# Reviewing a helical minibinder against a DUF3489 domain

## The starting design and its seat

The target was a DUF3489 domain-containing protein from Azospirillum, possibly one domain of the full protein.

Target sequence: MPVYLIHDDTVTAHTTTRGLPADALLIRSEEELAASGLSLPRLTALWNALPGVLSKRFKTRASAVHGLWTGLQKLEPTPPPADDSTPAISKQAQVIVLLRREQGASLDEIVAATGWQKHTVRGAISGALRKRLGLTIESIRTDAGRVYRIVDAG

Starting binder, 82 residues: SSFRERLRRFLMRMLRRFVRRLRRAKSPRELMDEFFKAMKELEAFQKELLRRASPEERAAIHEVVDEIDDELEDDFEELRAR

Structure prediction before any mutation:
């Protein structure tokens, strides 16, 4: 069953919850959509944002919930991130992938990928990655912020 | 603000204590251990501040703690490079 991510005034379908923003509304059923607290105008806006639909006004919230749910069943799920790996990926593993890039990753990029606050990211790098996993990570302050990169065979 | 200034002054005293401990480290392992300990102490302090903070104070706490975190990491990297 796909999971539907509602963020701002858009909705996308996903086959997994991994990597989705922590502040996003996730919907798995019509009942969850009905219980979501979304207003009639928001539900109508989401319907009108679906590809290929005709613009529509719903008279009742119940009809908007049902209509939107029916329309969501036609969405194609968002493909997984472009890589050839299939193992289950934690947020920590995603951070490691970012840090292994030639350019590394800025603090802001890591925050965006994980949904963590900055202090949580700094703690994860220091505690989980450097101390517990023994990764050699360089850290450079730039005009655009601090950038981290894993250094192989240190 | 007066709150921001007082917080910064307090955290700068903490930072100076952390740096003294880092400078006393006699091995790369000891330096890493002291850095991790300092990060955990600062994180715990930030968490406590945020528990009691007013909405206005929360922004100042995030800003000042971010500054101190960054300065601590600069000091660590300088010492590690020796």
């Amino acid at each position: 069953m796909p999971v539907y991510l509602i963020h701002d005034d858009t909705v996308t379908a996903h086959t997994t919850t991994r990597g989705l923003p922590a502040d996003a509304l996730l919907i798995r059923s019509e009942e969850e959509l009905a219980a979501s607290g979304l207003s009639l105008p928001r539900l109508t806006a989401l319907w009108n944002a679906l590809p290929g639909v005709l613009s529509k006004r719903f008279k009742t919230r119940a009809s908007a919930v049902h209509g939107l749910w029916t329309g969501l069943q036609k969405l194609e799920p968002t493909p997984p991130p472009a890589d050839d790996s299939t193992p289950a990926i934690s947020k920590q593993a995603q951070v490691i992938v970012l840090l292994r890039r030639e350019q590394g990753a800025s603090l802001d990029e890591i925050v965006a990928a994980t949904g963590w606050q900055k202090h949580t990211v700094r703690g994860a790098i220091s505690g989980a990655l450097r101390k517990r996993l023994g990764l050699t990570i360089e850290s450079i302050r730039t005009d655009a912020g601090r950038v981290y990169r894993i250094v192989d065979a240190g | 603000s007066s709150f921001r200034e007082r917080l910064r002054r307090f955290l700068m005293r903490m930072l100076r204590r952390f740096v003294r401990r880092l400078r006393r480290a006699k091995s790369p392992r000891e330096l890493m251990d002291e850095f991790f300990k300092a990060m955990k102490e600062l994180e715990a302090f930030q968490k406590e501040l945020l528990r009691r903070a007013s909405p206005e104070e929360r922004a100042a706490i995030h800003e000042v703690v971010d500054e101190i975190d960054d300065e601590l990491e600069d000091d660590f990297e300088e010492l590690r490079a020796r």

All structures and outcomes here are model predictions, and none should be read as an experimental finding.

The binder rested its second and third helices on a positively charged face of the target. From helix 2, M32, F35, F36, M39, E43 and Q46 lay along the target helix running through H119, R122, S126, G127, R130 and K131, and D33 paired with K131. From helix 3, D70, E73, D74 and E77 formed salt bridges with target arginines: R122 and R130 on that helix, and R141 and R146 on the neighboring strands. Below, mutated positions are the binder's, and their partners are the target's.

## The contacts along the target helix

The first step, M32L, was expected to help and became the best design so far. Methionine on helix 2 had leaned on R130, whereas leucine touched both R130 and K131. Arginine and lysine have hydrocarbon stems beneath their charged tips, and a branched nonpolar side chain probably covered these well.

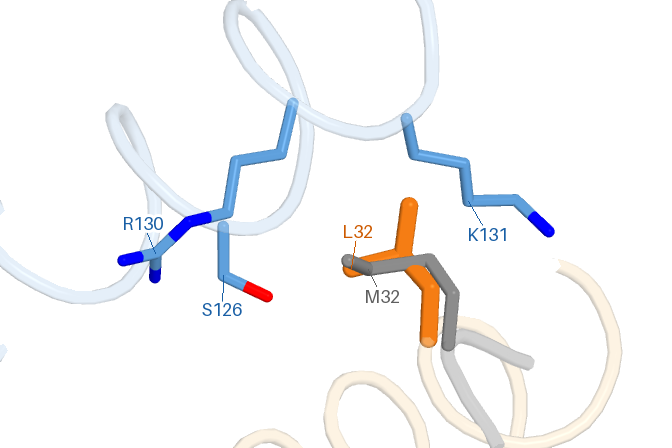
M32L beside S126, R130 and K131, with the old side chain gray, the new one orange and target residues blue. In every panel, a dashed line is a polar contact in that particular model; the text follows the consensus of the predictions, so the two can differ.

D69L+F76Y, both on helix 3, was superior by the score and was carried forward. Leucine gave up the salt bridge that D69 had made with R122 but still lay against that arginine, while position 76 only grazed R130 with either ring. Nonpolar cover may have suited R122, which had other acidic partners, though neither mutation was tested alone.

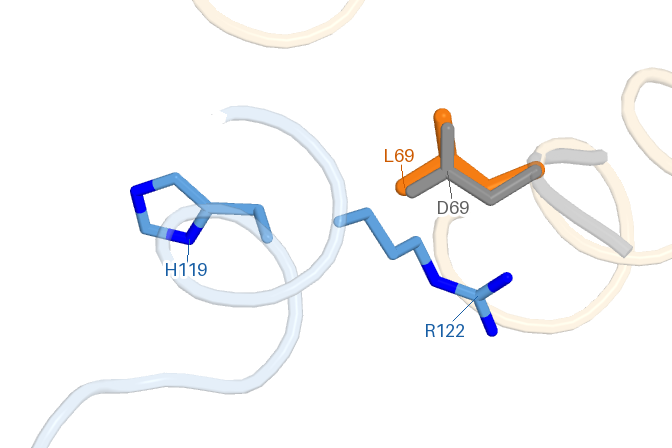
D69L with target H119 and R122.

E43L made no clear difference to the score and was not kept. Leucine rested on H119 as glutamate had, suggesting that this helix 2 contact did not need a charge. Elsewhere, target S139 gained a hydrogen bond from E77 and lost its packing with E73.

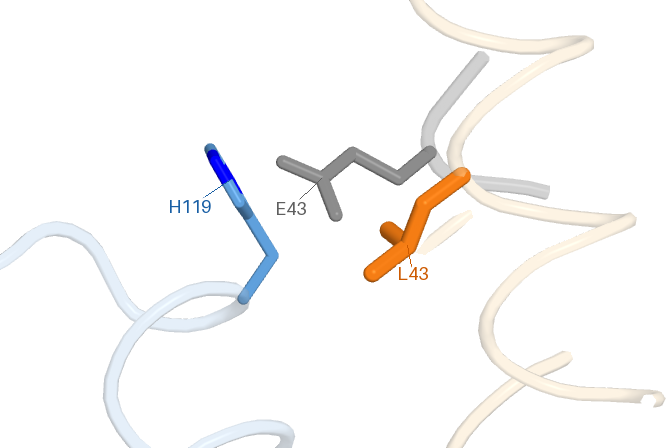
E43L next to target H119.

L32D+D66I was expected to hurt badly. The variant could not be placed on the target with confidence. It put a charge where leucine had covered R130 and K131, and removed the helix 3 aspartate that bridged K118 and R122. Either loss could have been responsible.

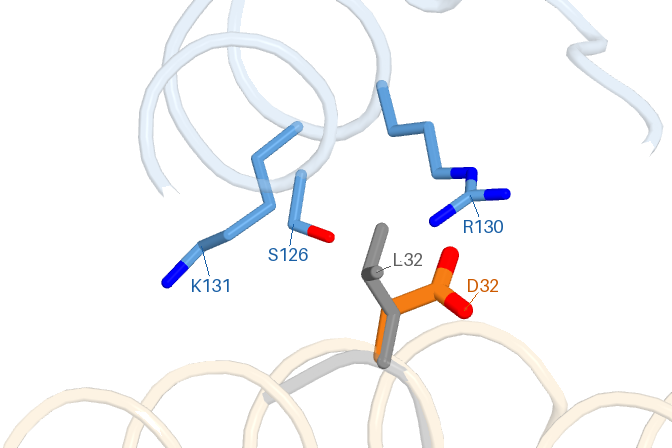
L32D near target S126, R130 and K131, overlaid on the earlier design's pose.

## The center and flanks of the interface

E73Q was far inferior by the score, and no reliable pose emerged. From the middle of helix 3, E73 had formed salt bridges with R122, R130 and R146 and hydrogen bonds with S139 and Y148. Glutamine has nearly the same shape but is neutral, so the negative charge appeared essential among these arginines.

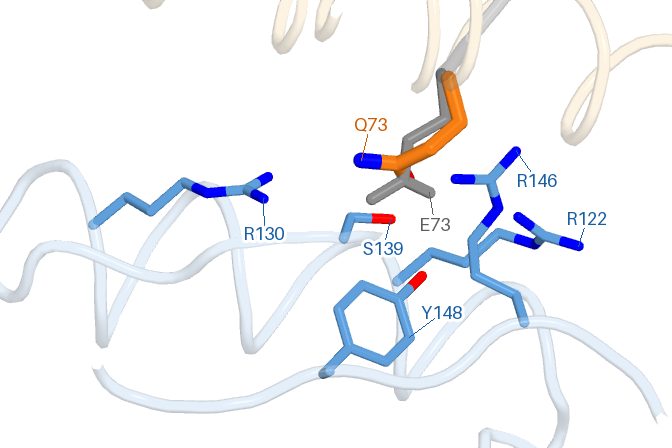
E73Q among target R122, R130, S139, R146 and Y148, overlaid on the earlier design's pose.

The score judged L32F+E77Q inferior. Phenylalanine still reached R130 and K131. Glutamine, late in helix 3, exchanged the R130 salt bridge and S139 contacts for packing on E138 and a hydrogen bond to the I137 backbone. Along helix 2, D33 parted from K131, F35 from S126 and E43 from H119. The bulky ring may have nudged that helix away, but the two effects could not be separated.

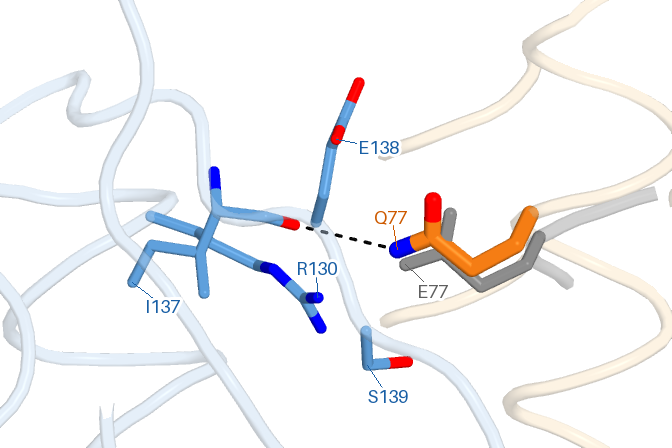
E77Q with target R130, I137, E138 and S139.

E43K was expected to hurt. Lysine still lay on H119, so the contacts did not explain the decline. A plausible cause was a new positive charge close to an already basic surface.

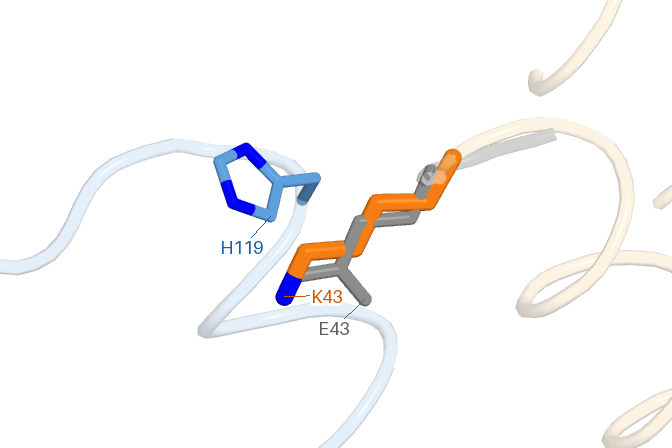
E43K next to target H119.

## The arginines on the target strands

With E43N+D74A, the design was far inferior by the score. Its position on the target became uncertain. E43 had touched only H119 and had tolerated leucine, whereas D74 on helix 3 had bridged R141 and R146. Losing that acid was the likelier cause, although this was not isolated.

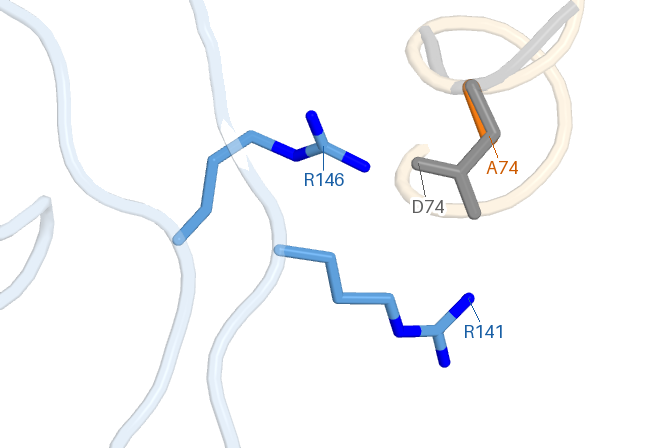
D74A near target R141 and R146, overlaid on the earlier design's pose.

D70Y was expected to hurt severely. Tyrosine lay against R141 and R146 and kept the backbone-mediated hydrogen bond to R146, but the aspartate's salt bridges to R122, R141 and R146 vanished. One turn along helix 3, E73 also lost hold of R130 and S139, though E77 gained a hydrogen bond to S139. Aromatic packing apparently could not replace the charge.

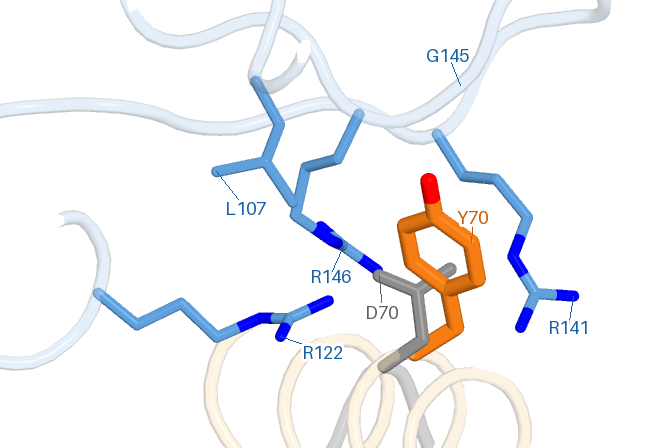
D70Y amid target L107, R122, R141, G145 and R146.

D70E left the score about level and was not adopted. Glutamate preserved the bridges to R122, R141 and R146, supporting the idea that charge mattered more than length here. It added a backbone-mediated hydrogen bond to R141, and E77 gained one to S139. Against that, E73 lost its R122 bridge and S139 packing, and F35 left S126.

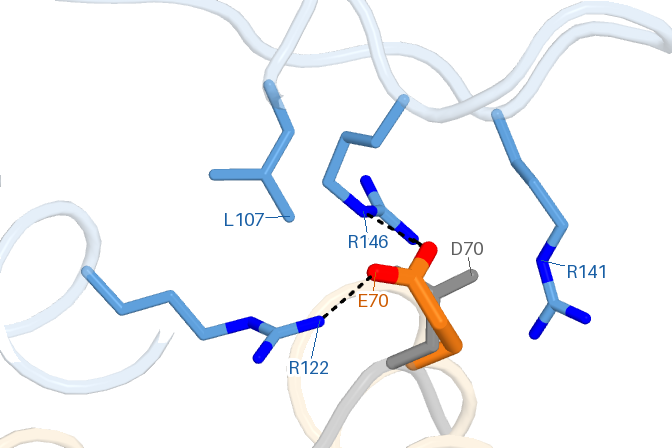
D70E amid target L107, R122, R141 and R146.

E71L was expected neither to help nor to hurt, and was set aside. Both side chains merely brushed R141 from helix 3, so there was little to lose and nothing evident was gained.

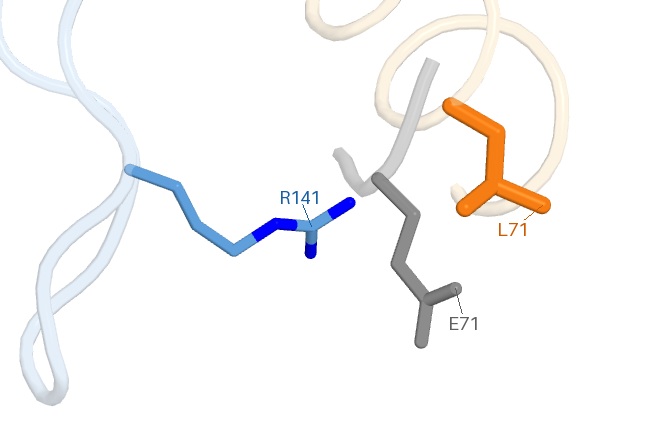
E71L near target R141.

## The edges of helices 2 and 3

L32G proved inferior by the score. Without a side chain, position 32 lost R130 and scarcely reached K131. This fitted the view that leucine supplied useful nonpolar cover, and glycine may also have loosened helix 2.

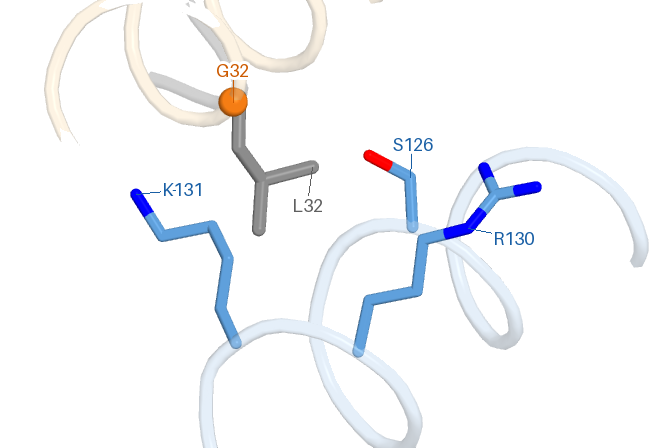
L32G with target S126, R130 and K131.

For R29E+L50E, the score showed no real change, and the pair was dropped. Neither helix 2 position held a lasting contact with the target before or after. Extra negative charge seemed to offer little without a partner in reach.

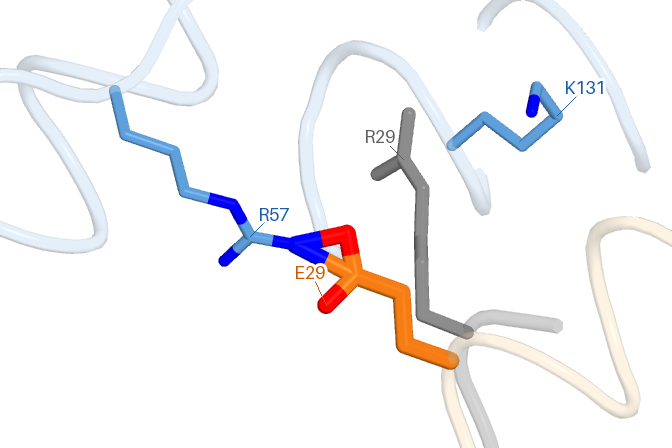
R29E with target R57 and K131.

E71D+E77M was expected to help and became the best design so far. The shorter acid at 71 formed a salt bridge with R141, which glutamate had only skimmed. Methionine surrendered E77's bridge to R130 and its hydrogen bond to the S139 backbone, and instead lay across E138 and S139. D70 gained a backbone-mediated hydrogen bond to R141, and R80 bonded to the I137 backbone, though it also came near the like-charged R130. The new bridge could have helped, as could a neutral side chain beside acidic E138, so the credit belonged to the pair.

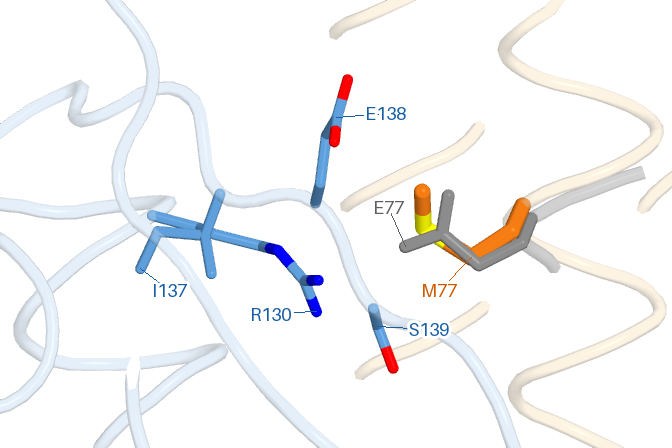
E77M with target R130, I137, E138 and S139.

R29K+L32A came out inferior by the score. Position 29 lost only a faint touch on K131, while alanine left R130 and made just marginal contact with K131. The resemblance to L32G pointed to the smaller side chain at 32 as the probable cause.

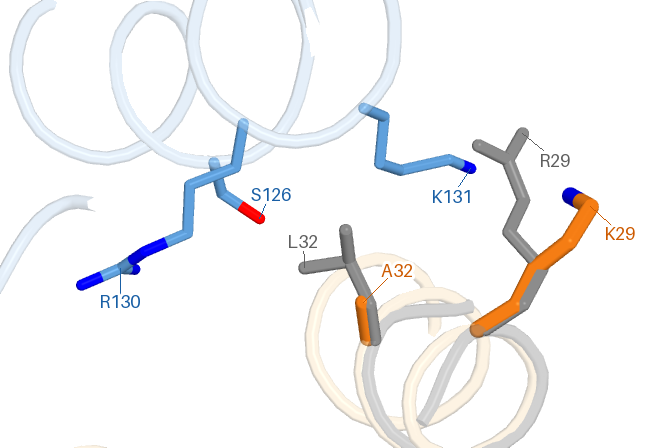
L32A and R29K with target S126, R130 and K131.

E43D+R80S was expected to have little effect and was not retained. Aspartate hardly reached H119. Serine, near the end of helix 3, removed both the bond to the I137 backbone and the positive charge near R130. These changes may have offset one another, or each may have been minor.

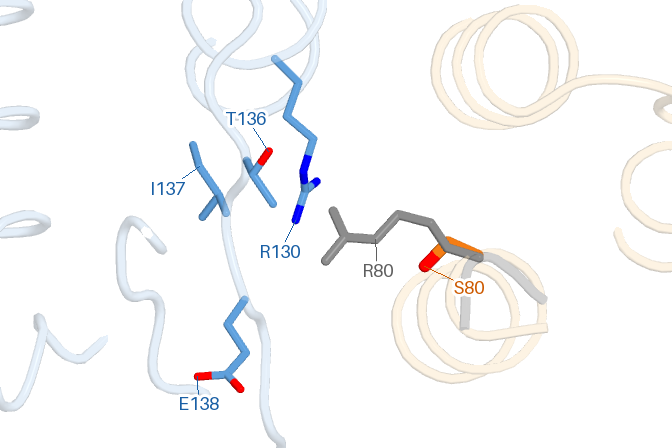
R80S near target R130, T136, I137 and E138.

## The middle of helix 3

By the score, L69F+D74I was far inferior. No trustworthy placement was found. Phenylalanine added bulk where leucine had rested on R122, and isoleucine removed the acid facing R141 and R146. Crowding was possible, but the loss of D74 was shared with the similarly poor E43N+D74A.

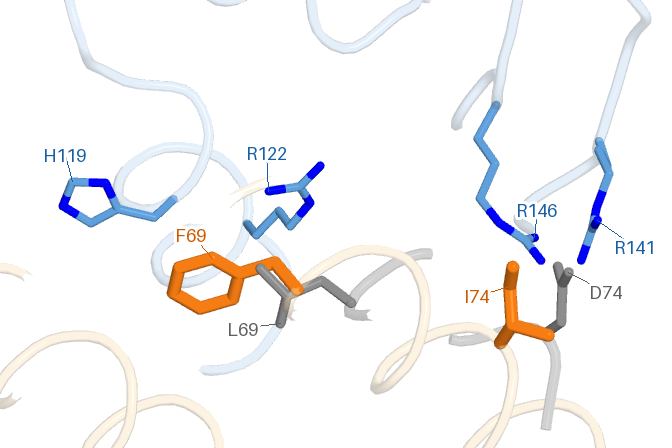
L69F and D74I with target H119, R122, R141 and R146.

E73L+D74Q was expected to hurt greatly. Again the binder had no dependable pose. Both acids were neutralized, leaving E73's partners R122, R130 and R146, and D74's partners R141 and R146, with less countercharge. Since E73Q alone had been so damaging, this step said little about D74 itself.

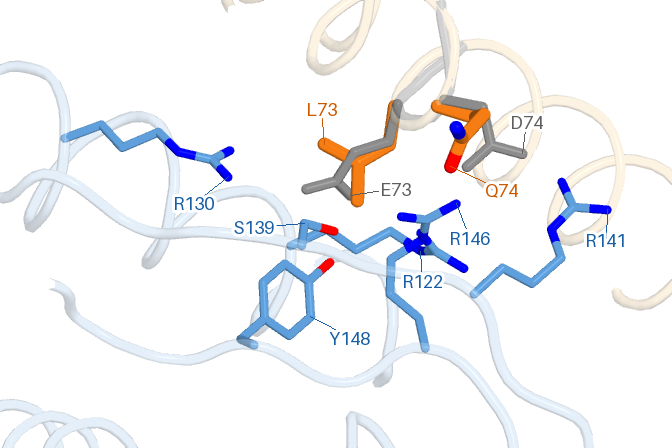
E73L and D74Q with target R122, R130, S139, R141, R146 and Y148, overlaid on the earlier design's pose.

## What the target wants from a binder

The best design overall carried M32L+D69L+E71D+F76Y+E77M. It was far superior to the start by the score, and its interface was predicted with confidence.

Final binder: SSFRERLRRFLMRMLRRFVRRLRRAKSPRELLDEFFKAMKELEAFQKELLRRASPEERAAIHEVVDEILDDLEDDYMELRAR

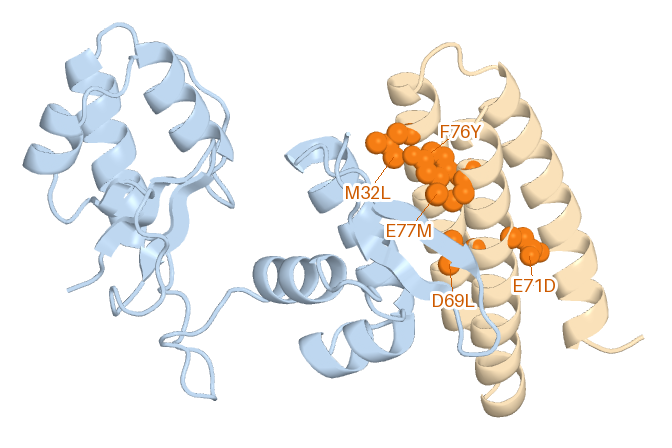
The final complex, with the target pale blue, the binder pale orange and side chains that differ from the start as orange spheres.

The predictions favored an acidic core on helix 3 facing target R122, R130, R141 and R146. The clearest needs were glutamate at 73 and an acid, either aspartate or glutamate, at 70. D74 probably belonged with them, since every variant lacking it fared very poorly, although each carried a second mutation. D66 and D71 extended this core toward K118 and R141, with less certain individual value.

Around the core, the predictions favored medium-sized nonpolar side chains. Leucine at 32, against R130 and K131, had the best support. L69 on R122 and M77 on E138 and S139 each arrived in a successful pair, as did Y76, which made little contact. F35, F36 and M39 lay along the target helix and D33 bridged K131, but none was varied.

The predictions argued against neutralizing the core acids, shrinking position 32 or placing lysine at 43. Aspartate or phenylalanine at 32 and phenylalanine at 69 were also suspect, though seen only in pairs. Positions 29, 50 and 80 appeared tolerant of the changes tried, and extra acids with no basic target residue in reach brought no predicted benefit.